The site on this Geobacillus DUF2642 domain-containing protein posed a mixed chemical problem. A nanobody had to cover hydrophobic side chains on a helix and a neighbouring strand while accommodating the polar and charged groups around them. All structures and outcomes here were computed, and none was measured.

Target sequence: MDFAATFEEQLRRLIGETLQVATDNNLIEGQLTDVEDGTIEIQAEAGGYERETRTVLIPLTAVNFVREV

Starting nanobody: QVQLVESGGGSVQAGGSLRLSCAASGKTSNIFVVGWFRQAPGKEREGVAALVPKTGSAYYADSVKGRFTVSLDNAKNTVYLQMNSLKPEDTALYYCAAVEAFYRDLSDPKIYAYWGQGTQVTVSA

Computed backbone of the complex, before any changes:
């Protein structure tokens, strides 16, 4: 890879990881499950005391950074 | 807090090789990216290479691609920059830097939170 590689290509290397994804107003925590067509797919907990998950789709243009949990 | 210390700089003739080291200490478990930067006199600091320790992904500036290689020794908490086929244009003060997140532009020095003091590389014709 080089610095010219797109952010999408860089994030594909992180598929499978549990990450925090930062947008302007939110911090979304979950497993990165797909990166395609300018969108990332996160399996996030829906909240509450039950172990529920939901799919969150985030445009790459909305992602400021990602980091480890 | 993370402390970074570069070493391995020196003088070499064109075509030669050097290996720089960036030893990290302190709370290093949260480091997501380590970058190498360089600054020649009178010029702005520029990105040379970056490494994501978790995945082993490496990134290079076009001017060094194919000549420089980054690598990691986890046991020593040390990132290396192997510099081959050195040119006089590679003469600069080299810095390592680190940050705790993966940002869109890894070549931008403004995203890095921790910096070493630098090590000089001089390449003579």

Numbering is sequential along each chain, with no antibody scheme applied. Edited residues belong to the binder, and their contact partners to the target. The parent is the best design so far, replaced only when outranked.

## Step 1

Glycine went in place of Ser57, valine in place of Ala101 and leucine in place of Phe102. Ser57 had hydrogen-bonded to target Arg13, Ala101 had touched Phe65, and Phe102 had covered Gln10, Leu11, Leu14 and Val66. The variant scored above the start and became the parent. Gly57 only grazed Arg13, while Val101 added Arg67. Leu102 met Phe7, Gln10 and Val66, keeping a backbone hydrogen bond to Val66. The CDR3 loop may have fitted better, but no edit was isolated.

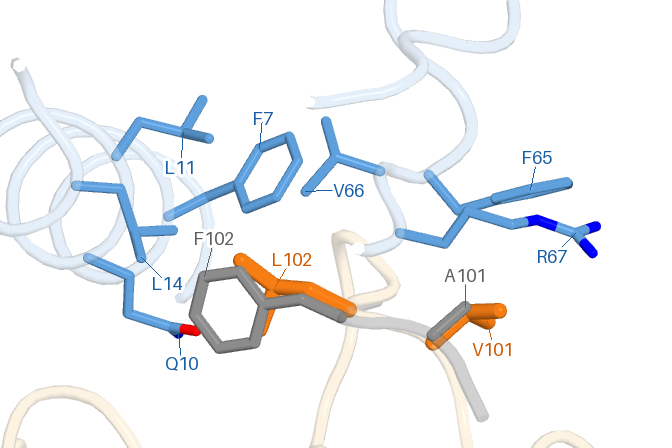
Leucine in place of Phe102 and valine in place of Ala101 (old side chains gray, new orange), with target Phe7, Phe65 and Val66 (blue). Each close-up shows one of several predicted models, with close polar atoms joined by dashes; a bond that most other predictions lack is treated as absent in the text.

## Step 2

The edits were valine in place of Phe32, arginine in place of Gly57 and aspartate in place of Arg104. Phe32 had contacted target Leu14, Arg67 and Glu68, and Gly57 lay near Arg13. Arg104 had touched Phe7 and Thr61 and hydrogen-bonded to the Leu60 and Val63 backbone. The variant ranked far worse and could not be placed reliably. Lost packing or repulsion from Arg13 may have contributed.

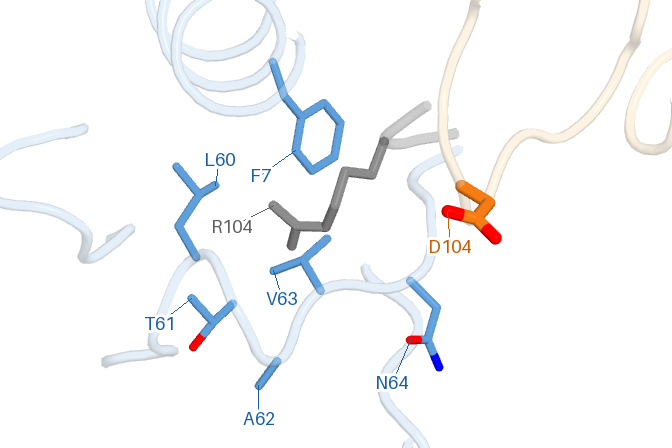
Aspartate in place of Arg104, overlaid on the parent's pose, near target Phe7, Leu60 and Val63.

## Step 3

Asparagine went in place of Tyr59, which had rested against target Thr6 and Gln10, and serine in place of Arg104, beside Phe7. Predicted affinity fell. Asn59, in CDR2, hydrogen-bonded to both Thr6 and Gln10. Ser104 retained only Phe7, so losing arginine's hydrogen bonds may have outweighed those gains.

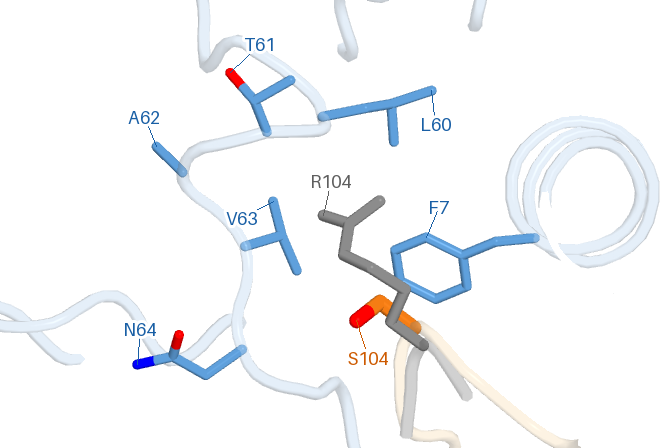
Serine in place of Arg104, near target Phe7, Leu60 and Val63.

## Step 4

CDR3 received phenylalanine in place of Tyr103, alanine in place of Arg104 and isoleucine in place of Leu106. Tyr103 had contacted target Phe65, Arg104 had bridged Phe7 and the backbone, and Leu106 had brushed Phe3 and Gln10. The design scored far below the parent. No dependable complex emerged, leaving the cause unresolved.

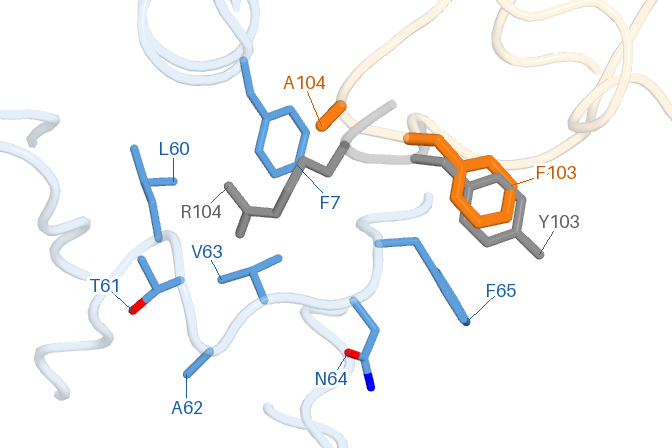
Alanine in place of Arg104 and phenylalanine in place of Tyr103, near target Phe7 and Phe65.

## Step 5

Asparagine went in place of Val52, which had touched target Gln10, and valine in place of Tyr103, which had leaned on Phe65. Predicted affinity fell sharply, and the binding geometry was uncertain. Both edits reduced nonpolar surface, possibly weakening packing.

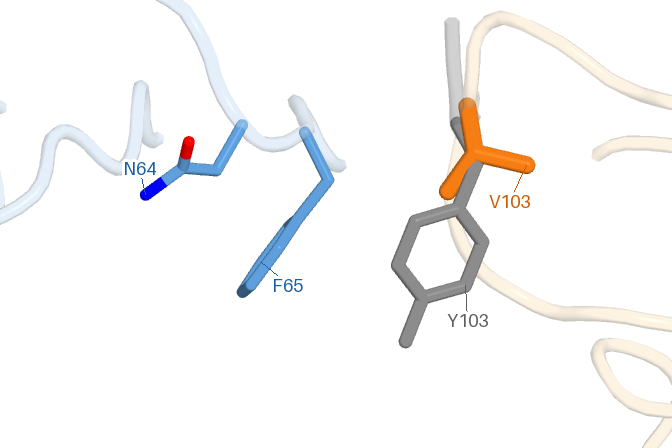
Valine in place of Tyr103, near target Asn64 and Phe65.

## Step 6

This step put arginine in place of Val99, alanine in place of Val101 and proline in place of Arg104. Val99 had lacked a consistent partner, Val101 had met target Phe65 and Arg67, and Arg104 had engaged Phe7 and the backbone. The variant ranked far worse. It bound in a different pose, with Pro104 against Phe65 and neither Arg99 nor Ala101 in steady contact, suggesting a rearranged CDR3.

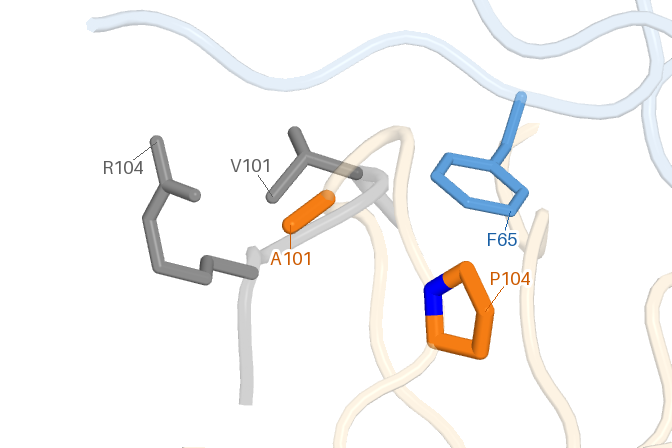
Proline in place of Arg104 and alanine in place of Val101, near target Phe65, with the parent overlaid on the variant's pose.

## Step 7

Asparagine in place of Tyr59 was paired with proline in place of Arg104. The tyrosine had contacted target Thr6 and Gln10, and the arginine Phe7, Leu60, Thr61 and Val63. Predicted affinity rose sharply, giving a new parent. Asn59 touched Phe3 and Thr6, Pro104 sat against Phe7, and binder Leu102 gained target Leu11.

Only position 104 differed from step 3, so proline accounted for the advantage over that serine variant. Its nonpolar ring probably suited Phe7 while restraining the loop, although it had not sufficed alongside the edits of step 6.

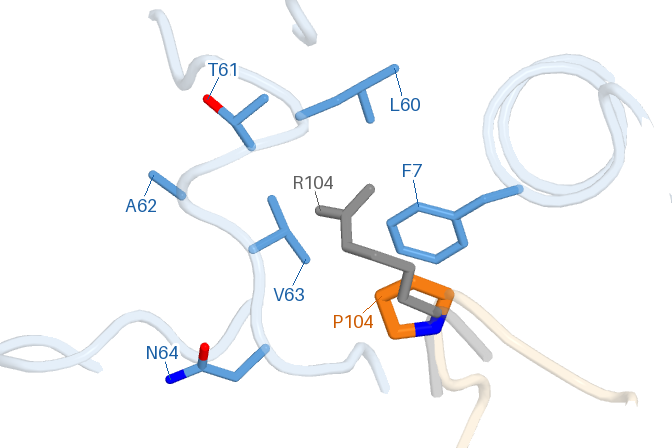
Proline in place of Arg104, near target Phe7, Leu60 and Val63.

## Step 8

Tyrosine went in place of Gly57, which had skimmed target Gln10 and Arg13, and isoleucine in place of Ser107, which had touched Phe3. The design scored far below the parent. Tyr57 pressed against both helix residues and Ile107 kept Phe3, but binder Lys54 lost target Leu14 and binder Leu106 lost Phe3. Added bulk may have displaced these neighbours.

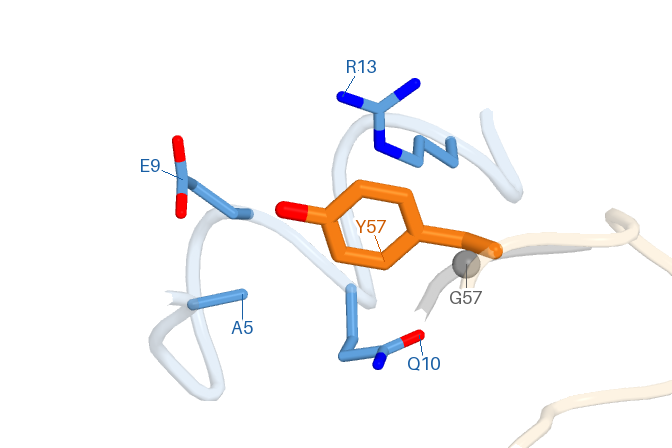
Tyrosine in place of Gly57, near target Gln10 and Arg13.

## Step 9

The edits were alanine in place of Phe32, the CDR1 contact with target Leu14, Arg67 and Glu68, and asparagine in place of Ala58, which had grazed Gln10. The variant ranked worse. Asn58 stayed marginal, Ala32 held no partner, and binder Leu102 lost Gln10 and Leu11. Removal of the aromatic ring was the likelier cause.

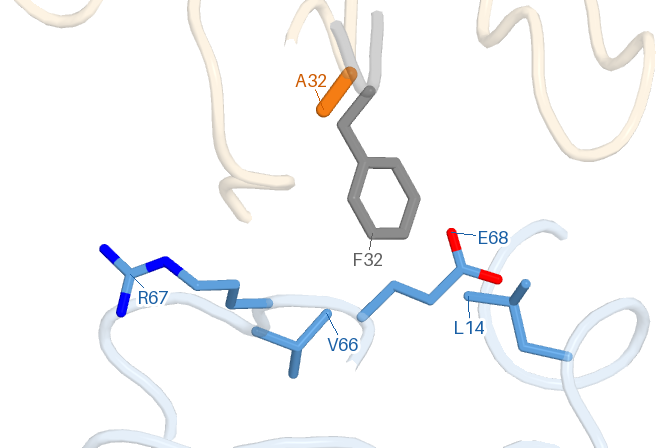
Alanine in place of Phe32, near target Leu14, Arg67 and Glu68.

## Step 10

Lysine went in place of Leu102, which had contacted target Phe7, Gln10, Leu11 and Val66, and glycine in place of Pro104, also against Phe7. Predicted affinity fell steeply, and no trustworthy pose was found. A charge facing the hydrophobic patch and a looser backbone were both plausible costs.

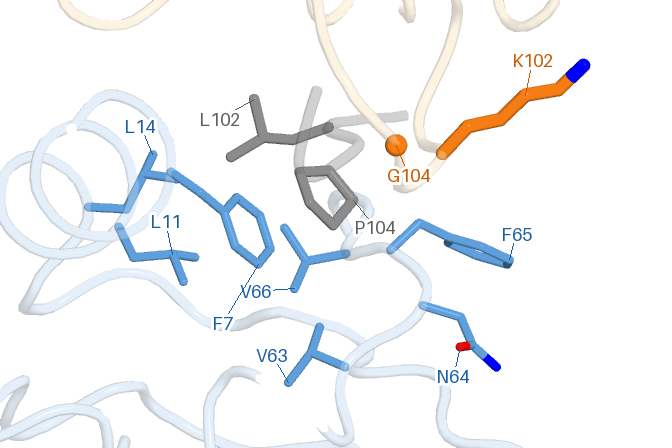
Lysine in place of Leu102 and glycine in place of Pro104, overlaid on the parent's pose, near target Phe7, Leu11 and Val66.

## Step 11

Asparagine went in place of Ser29, which had made no lasting contact, and alanine in place of Val101, which had touched target Phe65 and Arg67. This design scored above the parent and replaced it. Asn29 brushed Glu68, and Ala101 kept only Phe65. The contacts did not explain the gain.

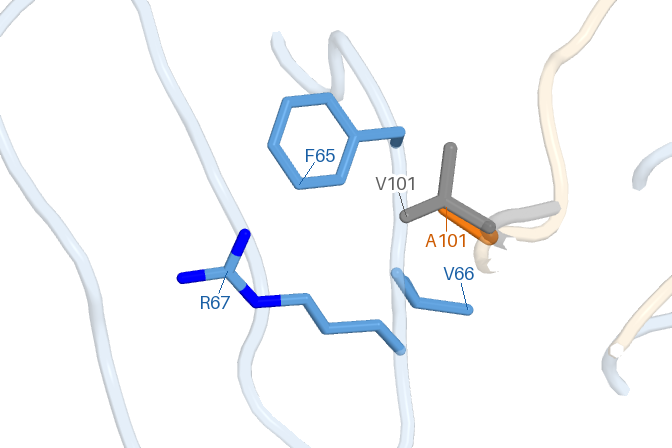
Alanine in place of Val101, near target Phe65 and Arg67.

## Step 12

CDR3 received glycine in place of Ala101, beside target Phe65, and phenylalanine in place of Leu102, among Phe7, Gln10, Leu11 and Val66. The variant ranked far worse. Phe102 kept those partners and added Leu14, whereas Gly101 lost Phe65. Glycine may have loosened the loop, or the larger ring may have fitted poorly.

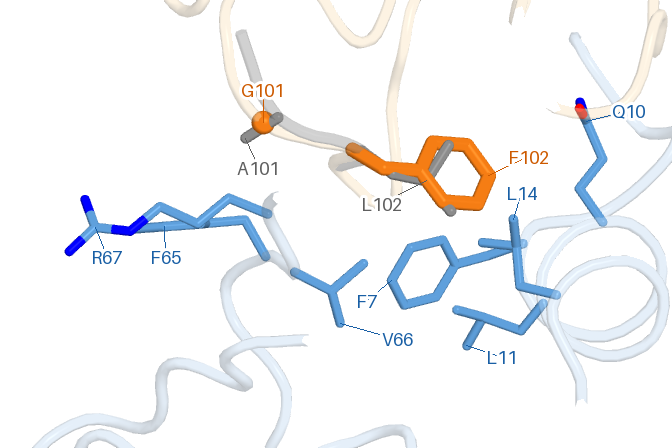
Phenylalanine in place of Leu102 and glycine in place of Ala101, near target Leu14, Phe65 and Val66.

## Step 13

Phenylalanine went in place of Leu106, by then without a steady partner, and glycine in place of Ser107, which had touched target Met1. Predicted affinity was essentially unchanged, and the parent stayed. Phe106 reached Thr6, Phe7 and Gln10, but Gly107 only grazed Phe3 and binder Leu102 lost Leu11. Gains and losses may have cancelled.

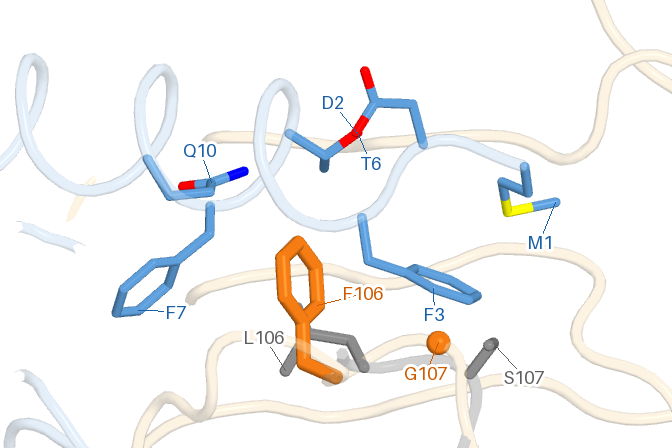
Phenylalanine in place of Leu106 and glycine in place of Ser107, near target Met1, Thr6 and Phe7.

## Step 14

The edits were aspartate in place of Gly57, lightly touching target Gln10 and Arg13, and glycine in place of Ser107, against Met1. The variant ranked about level with the parent and was not kept. Asp57 formed a salt bridge with Arg13, while binder Asp62 approached target Asp2. That repulsion, or the cost of desolvating the new pair, may have offset the bridge.

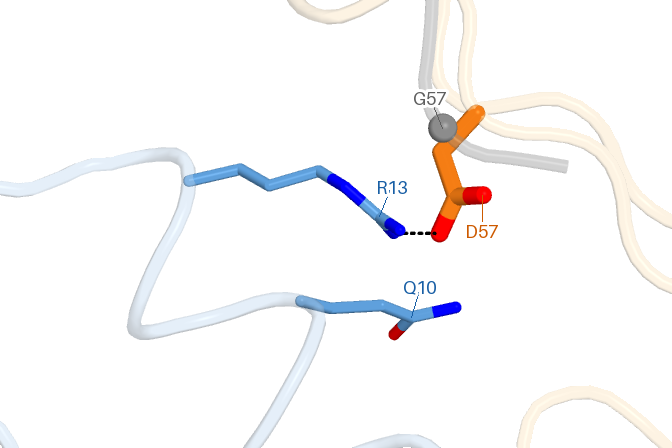
Aspartate in place of Gly57, near target Gln10 and Arg13.

## Step 15

Isoleucine went in place of Pro104, against target Phe7, and aspartate in place of Ser107, against Met1. The design scored far below the parent. Ile104 contacted Ala4 and Phe7, and Asp107 met Phe3. Hydrophobicity may not have replaced proline's rigidity, or the charge may have been unfavorable beside an aromatic ring.

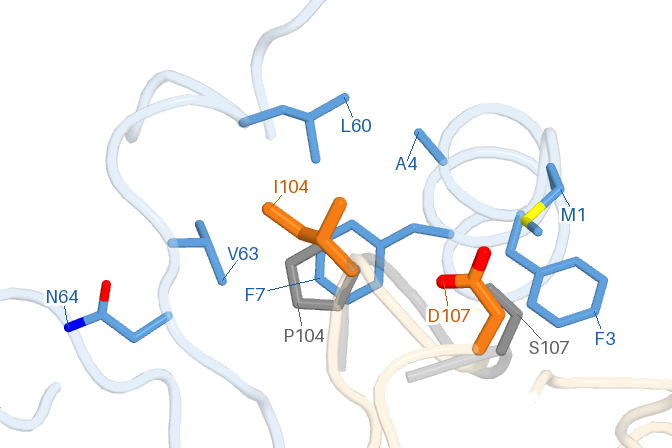
Isoleucine in place of Pro104 and aspartate in place of Ser107, near target Phe3, Ala4 and Phe7.

## Step 16

Valine went in place of Leu102, which had spanned target Phe7, Gln10, Leu11 and Val66, and tyrosine in place of Asp105, which had lacked a stable contact. Predicted affinity fell sharply. Val102 kept the backbone hydrogen bond to Val66 but packed only against Phe7, and Tyr105 found no partner. Valine was probably too short for the patch.

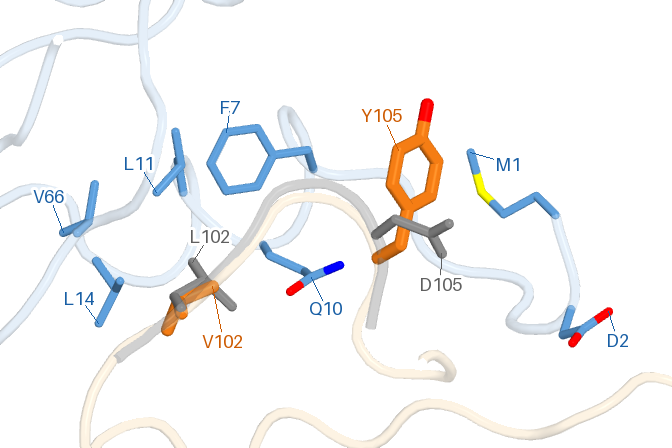
Valine in place of Leu102 and tyrosine in place of Asp105, near target Phe7, Leu11 and Val66.

## What the predictions favored

The best design came from step 11 and ranked far better than the start, with a confidently predicted interface. It carried Asn29, Gly57, Asn59, Leu102 and Pro104, with position 101 back at alanine.

Final nanobody: QVQLVESGGGSVQAGGSLRLSCAASGKTNNIFVVGWFRQAPGKEREGVAALVPKTGGANYADSVKGRFTVSLDNAKNTVYLQMNSLKPEDTALYYCAAVEALYPDLSDPKIYAYWGQGTQVTVSA

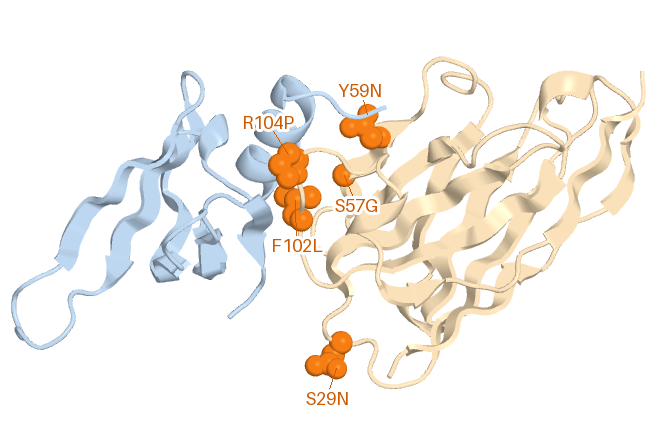
The final complex, with the target pale blue, the binder pale orange and side chains that differ from the start as orange spheres.

The predictions favored a compact, nonpolar CDR3 contact surface. Binder Leu102 covered target Phe7, Gln10, Leu11 and Val66 and paired with the Val66 backbone, Pro104 rested on Phe7, and Ala101 and Tyr103 met Phe65. Elsewhere, the binder's aromatic Phe32 covered target Leu14, Leu19, Arg67 and Glu68, its positive Lys54 bridged Glu17 and Glu68, and its Thr55 touched Arg13 and Leu14.

Because edits came in groups, most single-position preferences remained inferences. The predictions disfavored designs with a small residue at binder position 32, tyrosine or arginine at 57, glycine at 101, lysine or valine at 102, or a replacement for proline at 104. Extra peripheral packing or an added salt bridge brought no net predicted gain.